The target is peptidyl-prolyl cis-trans isomerase C from the bacterium Poriferisphaera corsica, or perhaps one domain of it. Enzymes of this kind speed the cis-trans switch of peptide bonds that precede proline.

Target sequence: MARAVASHILVSTEAEALELKKEIDAGVSSFADLAKQKSQCPSGRAGGSLGEFGQGDMVPEFDAVVFGDIELGKVSEPVKTQFGYHLLIVEKRIG

The binder is an antibody Fv, a VH paired with a VL. Residues are numbered sequentially along each chain, not by an antibody scheme.

Starting design: VH: QVQLVQSGAEVAKPGTSVKLSCKASGYTSSKGLVQWVKQRPGQGLEWIGTILPAADMTGYAQKFQGKATLTADKSSKTVYMHLSSLASEDSAVYYCARTYFRDGYSMEYWGQGTSVTVSS VL: DIVMTQSHLSMSTSLGDPVSITCKASQDIDDKLAWYQQKPGQSPRRLIYSASTRAIGVPDRFTGSGAGTDFTFTISSVQAEDLAVYYCQQYYELPLTFGGGTKLEIK

The predicted pose of the binder on its target:
């Protein structure tokens, strides 16, 4: 049973998500700091941490990224869900 | 089979609040979405909001912003809906429903409903 | 918000006859539509999802069709236990919205 440790930032628009990704990739701001400042999800107060979860615990759009082939520690492209746009970062894959 | 068991009927005075619960029986994870739906006597179904317990993400219909608050307790596998500032229009049956993503985002399983009556 | 319209508030039919209930979305929702049955005094029950996929345990006399904006729910041969209100519901985007319901009555 595949499991992972990941974090996310939730914002309202793709443009916002892309802007935050540019800041993180450029080293201007950390993922955790932007999650605290900008994320619309309560997990933002913990730097965006979702903790450990398995496939099917989150929305399918998360599973496609988290259990896909994205490099650990790399911030994803914006992921659209019915809640808005997310940036995801996978810290660990288990199993 | 998954069953959703909701808390018992509530009678409340105007201006007070109530907290309703919804627990999945025989289910051990916080998978999927929990939806809340309102139905006034003789009326149709009205969506209140959604919570994804695994990420503590919520979405609400505009008319329920500030009226309803959804929370989850993952250790007890229970979702709660808090209704504030109760008024006569809040008298209704409130359903929880569970969405499991393998069948899309439709509401697969429904609780039995909780009746809330707001009276002086 | 996506408005879901069921044009008939009620319909009367005879046992054994077919009946069709329509639902129109105010915008293209692809196939992200479900149909629910609510019998008197009961919780809703999902019959159809993804516009045309029958939920497990739902009799084959219940079918759904359509995509985009126009959707139809059909009972091929109405049974006495089909007395209920039928709701369509889109799950294409938040806020989730229901049609107003169509009450099926048996003559």

The site centers on a target loop, Q55 to V59, that runs into P60 and E61. Beside it lie Q82 and F83, strand residues such as H8, K80 and H86, and C41 and P42. It mixes greasy surface (M58, V59, F83) with polar and charged groups (D57, E61, K80, Q82).

In the starting model, VH does most of the work. L52, A54 and A55 in CDR-H2 cover M58, M57 reaches F83 and H86, and F101 and Y105 in CDR-H3 meet the stretch around P60. VL adds mainly L94, against Q82.

No laboratory measurement supports anything below: the structures and the binding outcomes are both computed predictions. Each variant carries one or two swaps on the incumbent, the best design so far, and replaces it only if predicted to bind better.

## Variant 1: VL L96→N

Is it true, as my colleague thinks, that the VL L96→N variant binds the target more poorly than the incumbent?

Result: No, it is predicted to bind more strongly, and it becomes the incumbent. Position 96 is in CDR-L3. The leucine makes no lasting contact with the target, and the asparagine only grazes target Q82. Nearby, VH Y105 now also meets V59, and the backbone of VL Y91 hydrogen-bonds to Q82. A likely reason is that a polar side chain suits the surroundings of polar Q82 better than a greasy one.

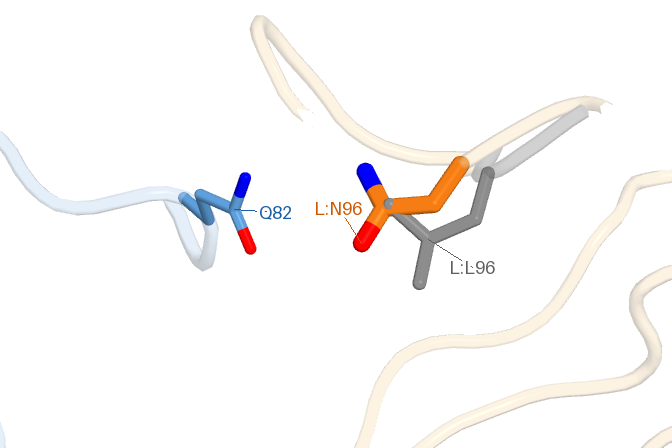
VL L96→N beside target Q82, with the old side chain in gray, the new one in orange and the target residue in blue. The close-ups each come from a single predicted structure, whose polar contacts are dashed; the description keeps to bonds found in a majority of the models.

## Variant 2: VH T50→S with VH L52→E

Tell me what VH T50→S and L52→E together do to affinity for the target.

Result: They lower it, by a large predicted margin, so the incumbent stays. Both residues are in CDR-H2. In the incumbent, T50 rests on target F83 and L52 on target M58. In the variant, neither new side chain is placed with enough certainty to read its contacts. The probable trouble is glutamate, which puts a negative charge where leucine met greasy M58, though the pair doesn't separate its effect from that of the milder T50→S.

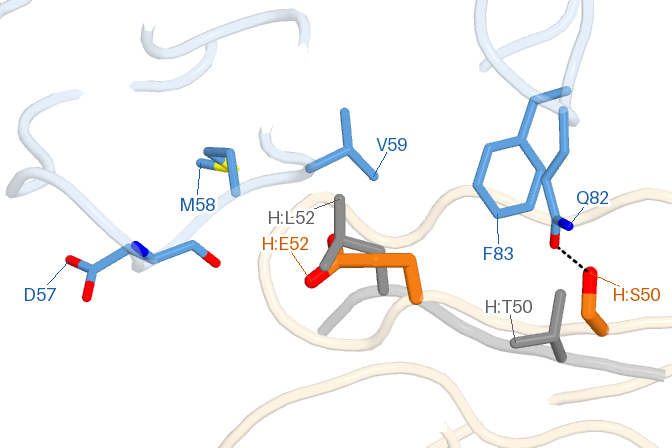
VH L52→E and T50→S near target D57, M58, V59, Q82 and F83.

## Variant 3: VH Y105→L with VL Y92→K

Does combining VH Y105→L and VL Y92→K do anything to binding at all?

Result: Yes, it is predicted to weaken it, and the incumbent stays. Y105, in CDR-H3, touches target V59 and Q82 and hydrogen-bonds to E61. Leucine keeps only the Q82 contact, presumably because it has no polar group to offer E61. In CDR-L3, residue 92 grazes Q82 as either tyrosine or lysine, but the hydrogen bond from the neighboring Y91 backbone to Q82 disappears. Either swap could be responsible for the loss.

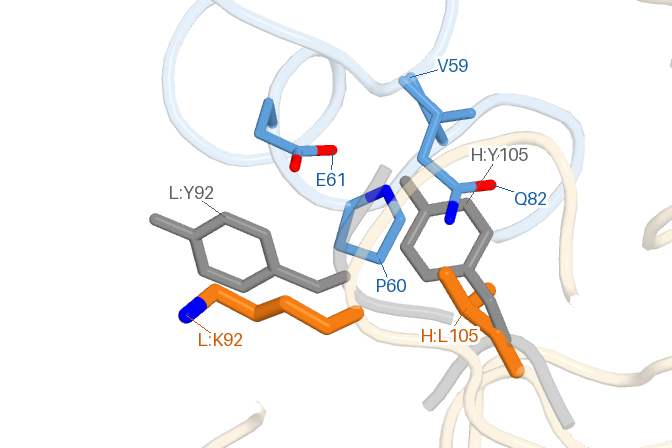
VH Y105→L and VL Y92→K near target V59, P60, E61 and Q82.

## Variant 4: VH L52→Y with VH T58→I

Relative to the incumbent, would VH L52→Y plus T58→I be expected to raise or lower binding to the target?

Result: Lower it, most likely, and by a lot; the incumbent stays. On paper the new CDR-H2 tyrosine looks productive: its side chain hydrogen-bonds to the backbone of target D57, M58 and V59, and it rests on M58 and V59. But A54 loses its contact with D57 and A55 its contact with M58, while I58 gives up the slight touch T58 had on F83. Tyrosine is bulkier than leucine, so it may be pushing the neighboring alanines off the loop. The extra hydrogen bonds don't make up for it in the prediction.

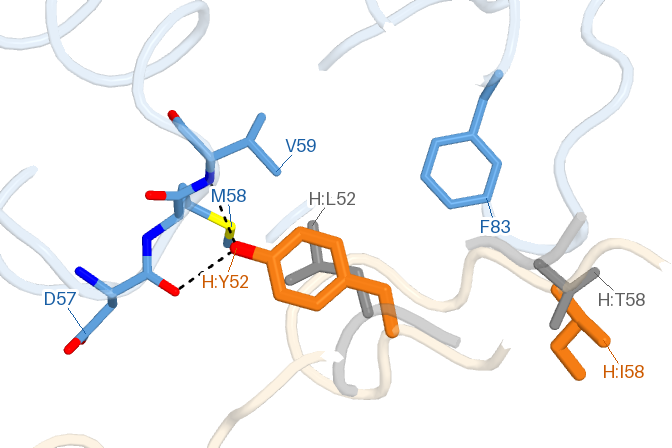
VH L52→Y and T58→I near target D57, M58, V59 and F83.

## Variant 5: VH D103→E

Describe how the VH D103→E variant binds the target compared with the incumbent.

Result: It is predicted to bind just as the incumbent does, so nothing is carried forward. Residue 103 is in CDR-H3 but has no lasting contact with the target before or after the swap. Glutamate keeps the negative charge and is only slightly longer, which fits the lack of effect.

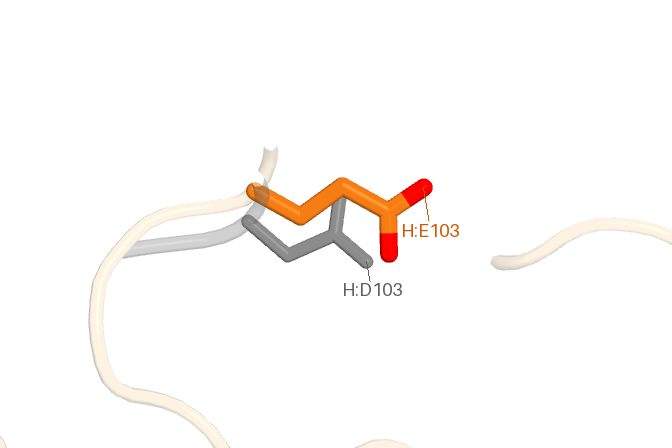
VH D103→E, with no target residue close enough to be drawn.

## Variant 6: VH D56→G with VL N96→L

Would my colleague be right that the variant with VH D56→G and VL N96→L binds more poorly than the incumbent?

Result: Yes, your colleague is right, as far as the prediction goes, and the incumbent stays. In CDR-H2, residue 56 only brushes target P42, as aspartate or as glycine. In CDR-L3, returning to leucine at 96 ends the light touch on Q82. Y105 loses V59 and its hydrogen bond to E61, and the Y91 backbone loses Q82. This agrees with the idea that position 96 prefers a polar side chain, but D56→G may share the blame.

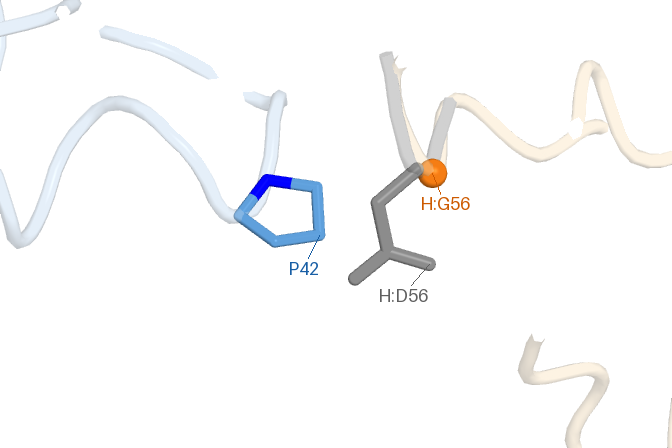
VH D56→G beside target P42.

## Variant 7: VH D56→N with VL Y92→W

Tell me what VH D56→N and VL Y92→W do to affinity for the target.

Result: They are predicted to leave it unchanged, and the incumbent stays. Asparagine brushes target P42 much as aspartate did, and tryptophan grazes Q82 much as tyrosine did. Asparagine stays polar while losing the charge, and tryptophan stays aromatic, so both swaps are fairly conservative. The result hints that a negative charge at VH 56 is not essential, unless the two swaps offset each other.

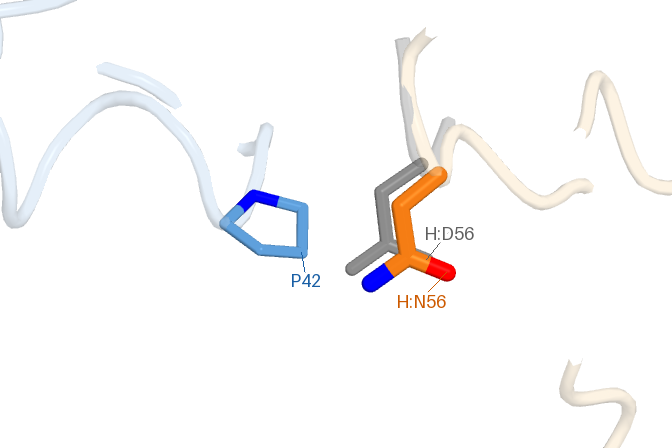
VH D56→N beside target P42.

## Variant 8: VH G32→K with VL L94→E

Does pairing VH G32→K with VL L94→E do anything to binding?

Result: Yes, it is predicted to weaken it severely, and the incumbent stays. G32, in CDR-H1, lies lightly against target G56 and D57. Lysine gains a side-chain hydrogen bond to the backbone of G56, and E94 in CDR-L3 still rests on Q82, so the listed contacts don't explain the drop. One possibility is size, since lysine puts a long side chain where glycine had none. The charge brought in at VL 94 is an equally open suspect.

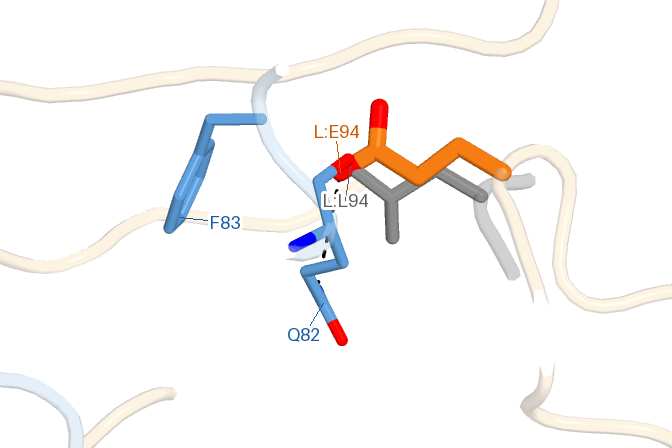
VL L94→E near target Q82 and F83.

## Variant 9: VH S106→L with VL L94→I

Relative to the incumbent, would VH S106→L and VL L94→I be expected to raise or lower binding?

Result: Raise it, most likely, and this variant becomes the incumbent. Isoleucine stays against target Q82, as expected of a side chain so close to leucine in size and greasiness. Residue 106, in CDR-H3, has no lasting contact before or after. The gains are elsewhere in VH: K31 forms a salt bridge with target D57, L33 meets V59, and the Y105 side chain hydrogen-bonds to the backbone of Q82. F101 lets go of M58. Which swap brings these shifts about is not resolved.

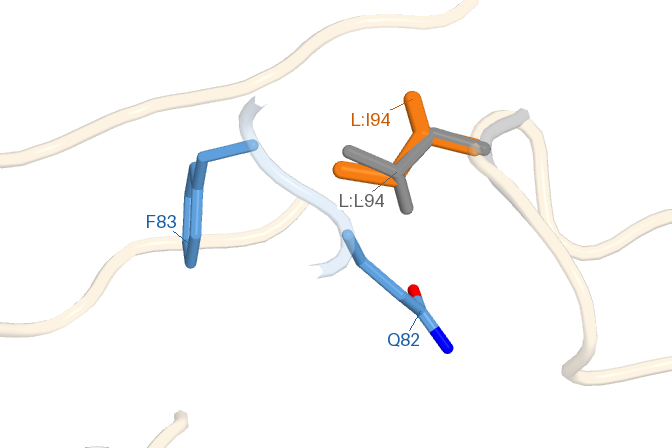
VL L94→I near target Q82 and F83.

## Variant 10: VH T99→I with VL Y91→N

Describe how the variant with VH T99→I and VL Y91→N binds the target compared with the incumbent.

Result: It is predicted to bind more tightly, and it becomes the incumbent. T99, in CDR-H3, has no lasting target contact, and neither does its replacement. In CDR-L3, N91 only grazes Q82 and loses the backbone hydrogen bond Y91 made there. Its neighbors take over: Y92 rests on target K80 and bonds to it through its backbone, while I94 and Q82 pair backbone to backbone. Y105 meanwhile loses V59 and E61. The contacts move toward VL, but they don't show which swap earns the gain.

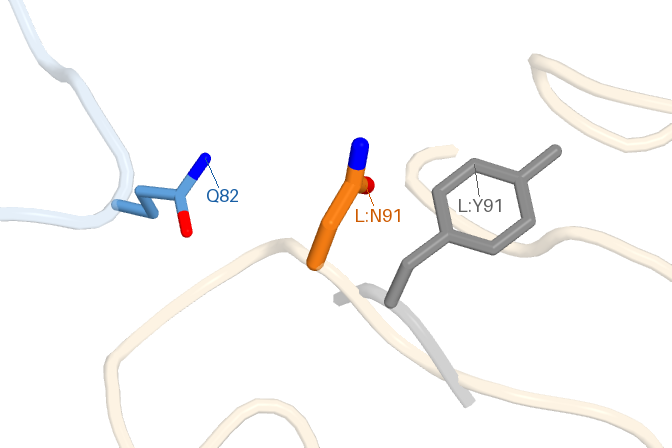
VL Y91→N beside target Q82.

## Variant 11: VL N91→Y with VL E93→S

Does my colleague have it right that the VL N91→Y plus E93→S variant binds more poorly than the incumbent?

Result: No, binding is predicted to be comparable, and the incumbent stays. Tyrosine returns to position 91 and grazes target Q82, just as asparagine did. At 93, serine keeps a slight touch on Q82 but loses the one glutamate had on K80. All of these contacts are marginal, which fits a neutral result.

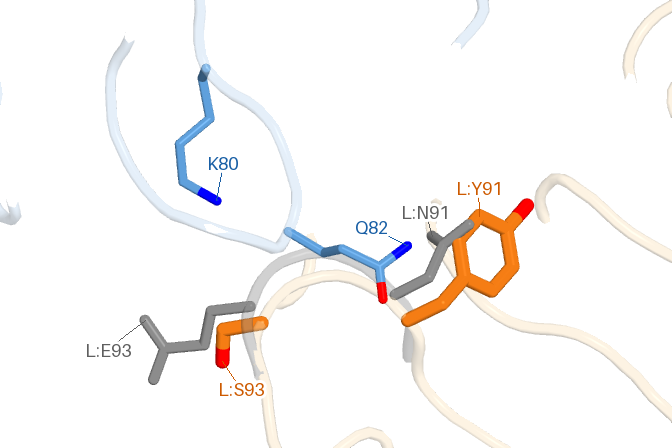
VL E93→S and N91→Y near target K80 and Q82.

## Variant 12: VH G32→D

Tell me what VH G32→D does to affinity for the target.

Result: It is predicted to lower it sharply, and the incumbent stays. Here the swap stands alone, so the loss belongs to it. In the incumbent, the G32 backbone pairs with the backbone of target G56 and D57. Aspartate has no lasting contact at all, K31 comes away from G56, and L52 loses V59. The likely reason is that this close approach has no room for a side chain, which would also fit the poor result with lysine here.

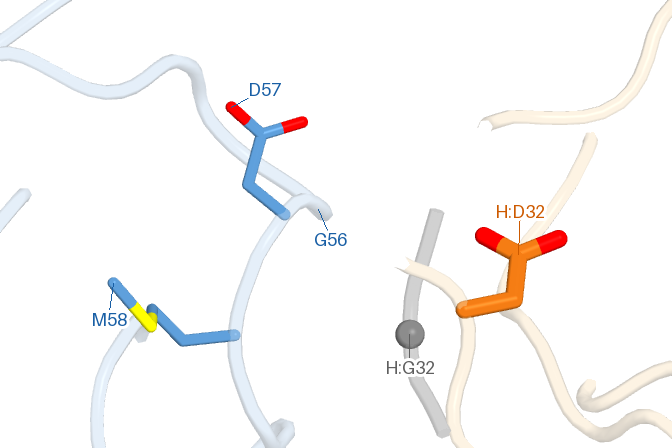
VH G32→D near target G56, D57 and M58.

## Variant 13: VL E93→S

Does VL E93→S do anything to binding on its own?

Result: Not really; it is predicted to be neutral, and the incumbent stays. Both glutamate and serine touch target K80 and Q82 only slightly. Losing a negative charge near K80 appears to cost nothing, so that charge was probably doing little. It also suggests that N91→Y, neutral alongside this same swap, matters little either.

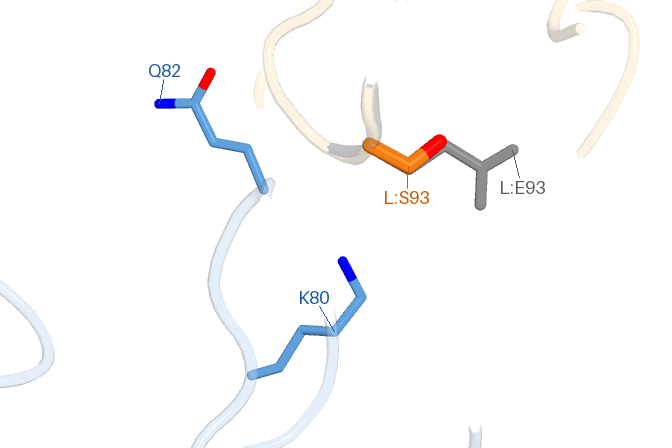
VL E93→S near target K80 and Q82.

## Variant 14: VH D56→G with VH G59→S

Relative to the incumbent, would VH D56→G and G59→S be expected to raise or lower binding?

Result: Lower it, most likely, and by a large margin; the incumbent stays. Both residues are in CDR-H2. G56 still brushes target P42, and S59 settles against F83, where G59 had only a slight touch. The contacts therefore don't account for the loss. Serine's added size beside F83 is one possible cause, but the pair leaves it unproven.

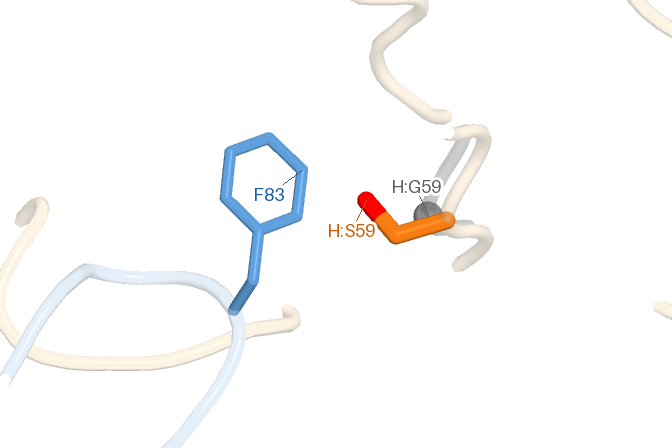
VH G59→S beside target F83.

## Variant 15: VH L33→K with VL E93→L

Describe how the variant with VH L33→K and VL E93→L binds the target compared with the incumbent.

Result: It is predicted to bind more weakly, and the incumbent stays. L33, in CDR-H1, lightly touches target V59 and Q82. Lysine hydrogen-bonds to Q82 and rests on it, yet the prediction still falls, perhaps because a charge sits poorly beside greasy V59. L93 keeps the same slight touches on K80 and Q82 that E93 had, but its part in the loss can't be excluded.

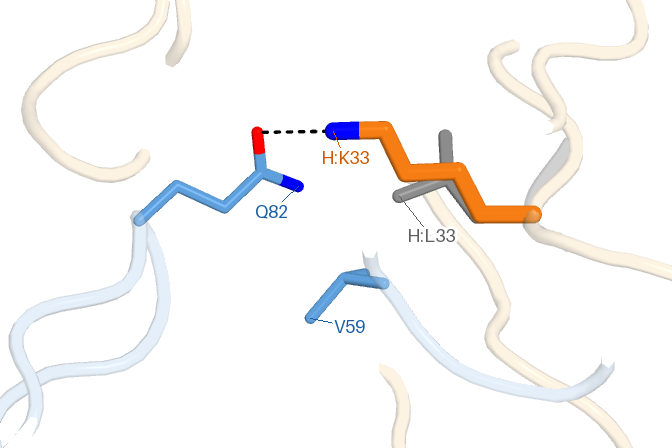
VH L33→K near target V59 and Q82.

## The final design

The overall best is the variant 10 design, with VH T99→I and S106→L and VL Y91→N, L94→I and L96→N. It is predicted to bind far better than the start.

Final design: VH: QVQLVQSGAEVAKPGTSVKLSCKASGYTSSKGLVQWVKQRPGQGLEWIGTILPAADMTGYAQKFQGKATLTADKSSKTVYMHLSSLASEDSAVYYCARIYFRDGYLMEYWGQGTSVTVSS VL: DIVMTQSHLSMSTSLGDPVSITCKASQDIDDKLAWYQQKPGQSPRRLIYSASTRAIGVPDRFTGSGAGTDFTFTISSVQAEDLAVYYCQQNYEIPNTFGGGTKLEIK

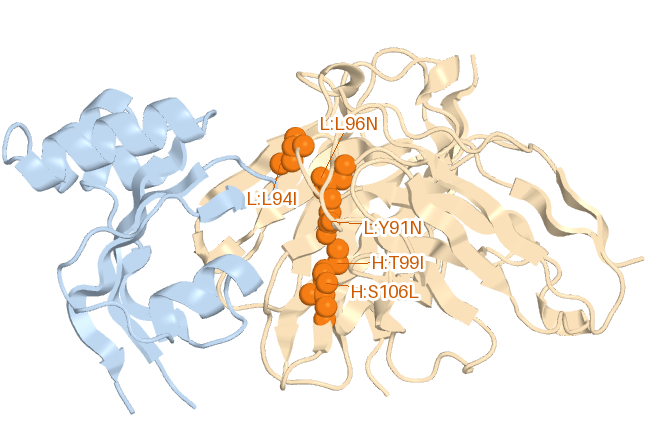
The whole final complex, with the target in pale blue, the binder in pale orange and the side chains that differ from the start as orange spheres.

## What this target wants from a binder

The predictions favor a VH that lies close along the target's G56 to V59 loop. The clearest lesson is at VH 32: keep glycine, whose backbone pairs with G56 and D57. Aspartate alone is costly there, and lysine fails as part of a pair.

At VH 52, a mid-sized greasy side chain suits M58, V59 and F83. Glutamate and tyrosine both come with large losses, though each had a partner. Small alanines at 54 and 55 sit well against the loop, M57 covers C41, F83 and H86, and F101 meets P60. At VH 33, leucine looks safer than lysine.

From VL, the predictions favor a greasy residue at 94 against Q82 and F83, with isoleucine in the final design, and polar asparagine at 96. Y92 engages K80, and K32 forms a salt bridge with E61. Positions 91 and 93 look tolerant, though leucine at 93 was tried only in a losing pair.

Avoid side chains at VH 32, and be wary of charge at VH 33, VH 52 and VL 94. Treat glycine at VH 56 with caution too: both pairs containing it lost, while asparagine held level. Above all, don't judge a swap by its new hydrogen bonds alone. Several variants gained them and were still predicted to bind worse.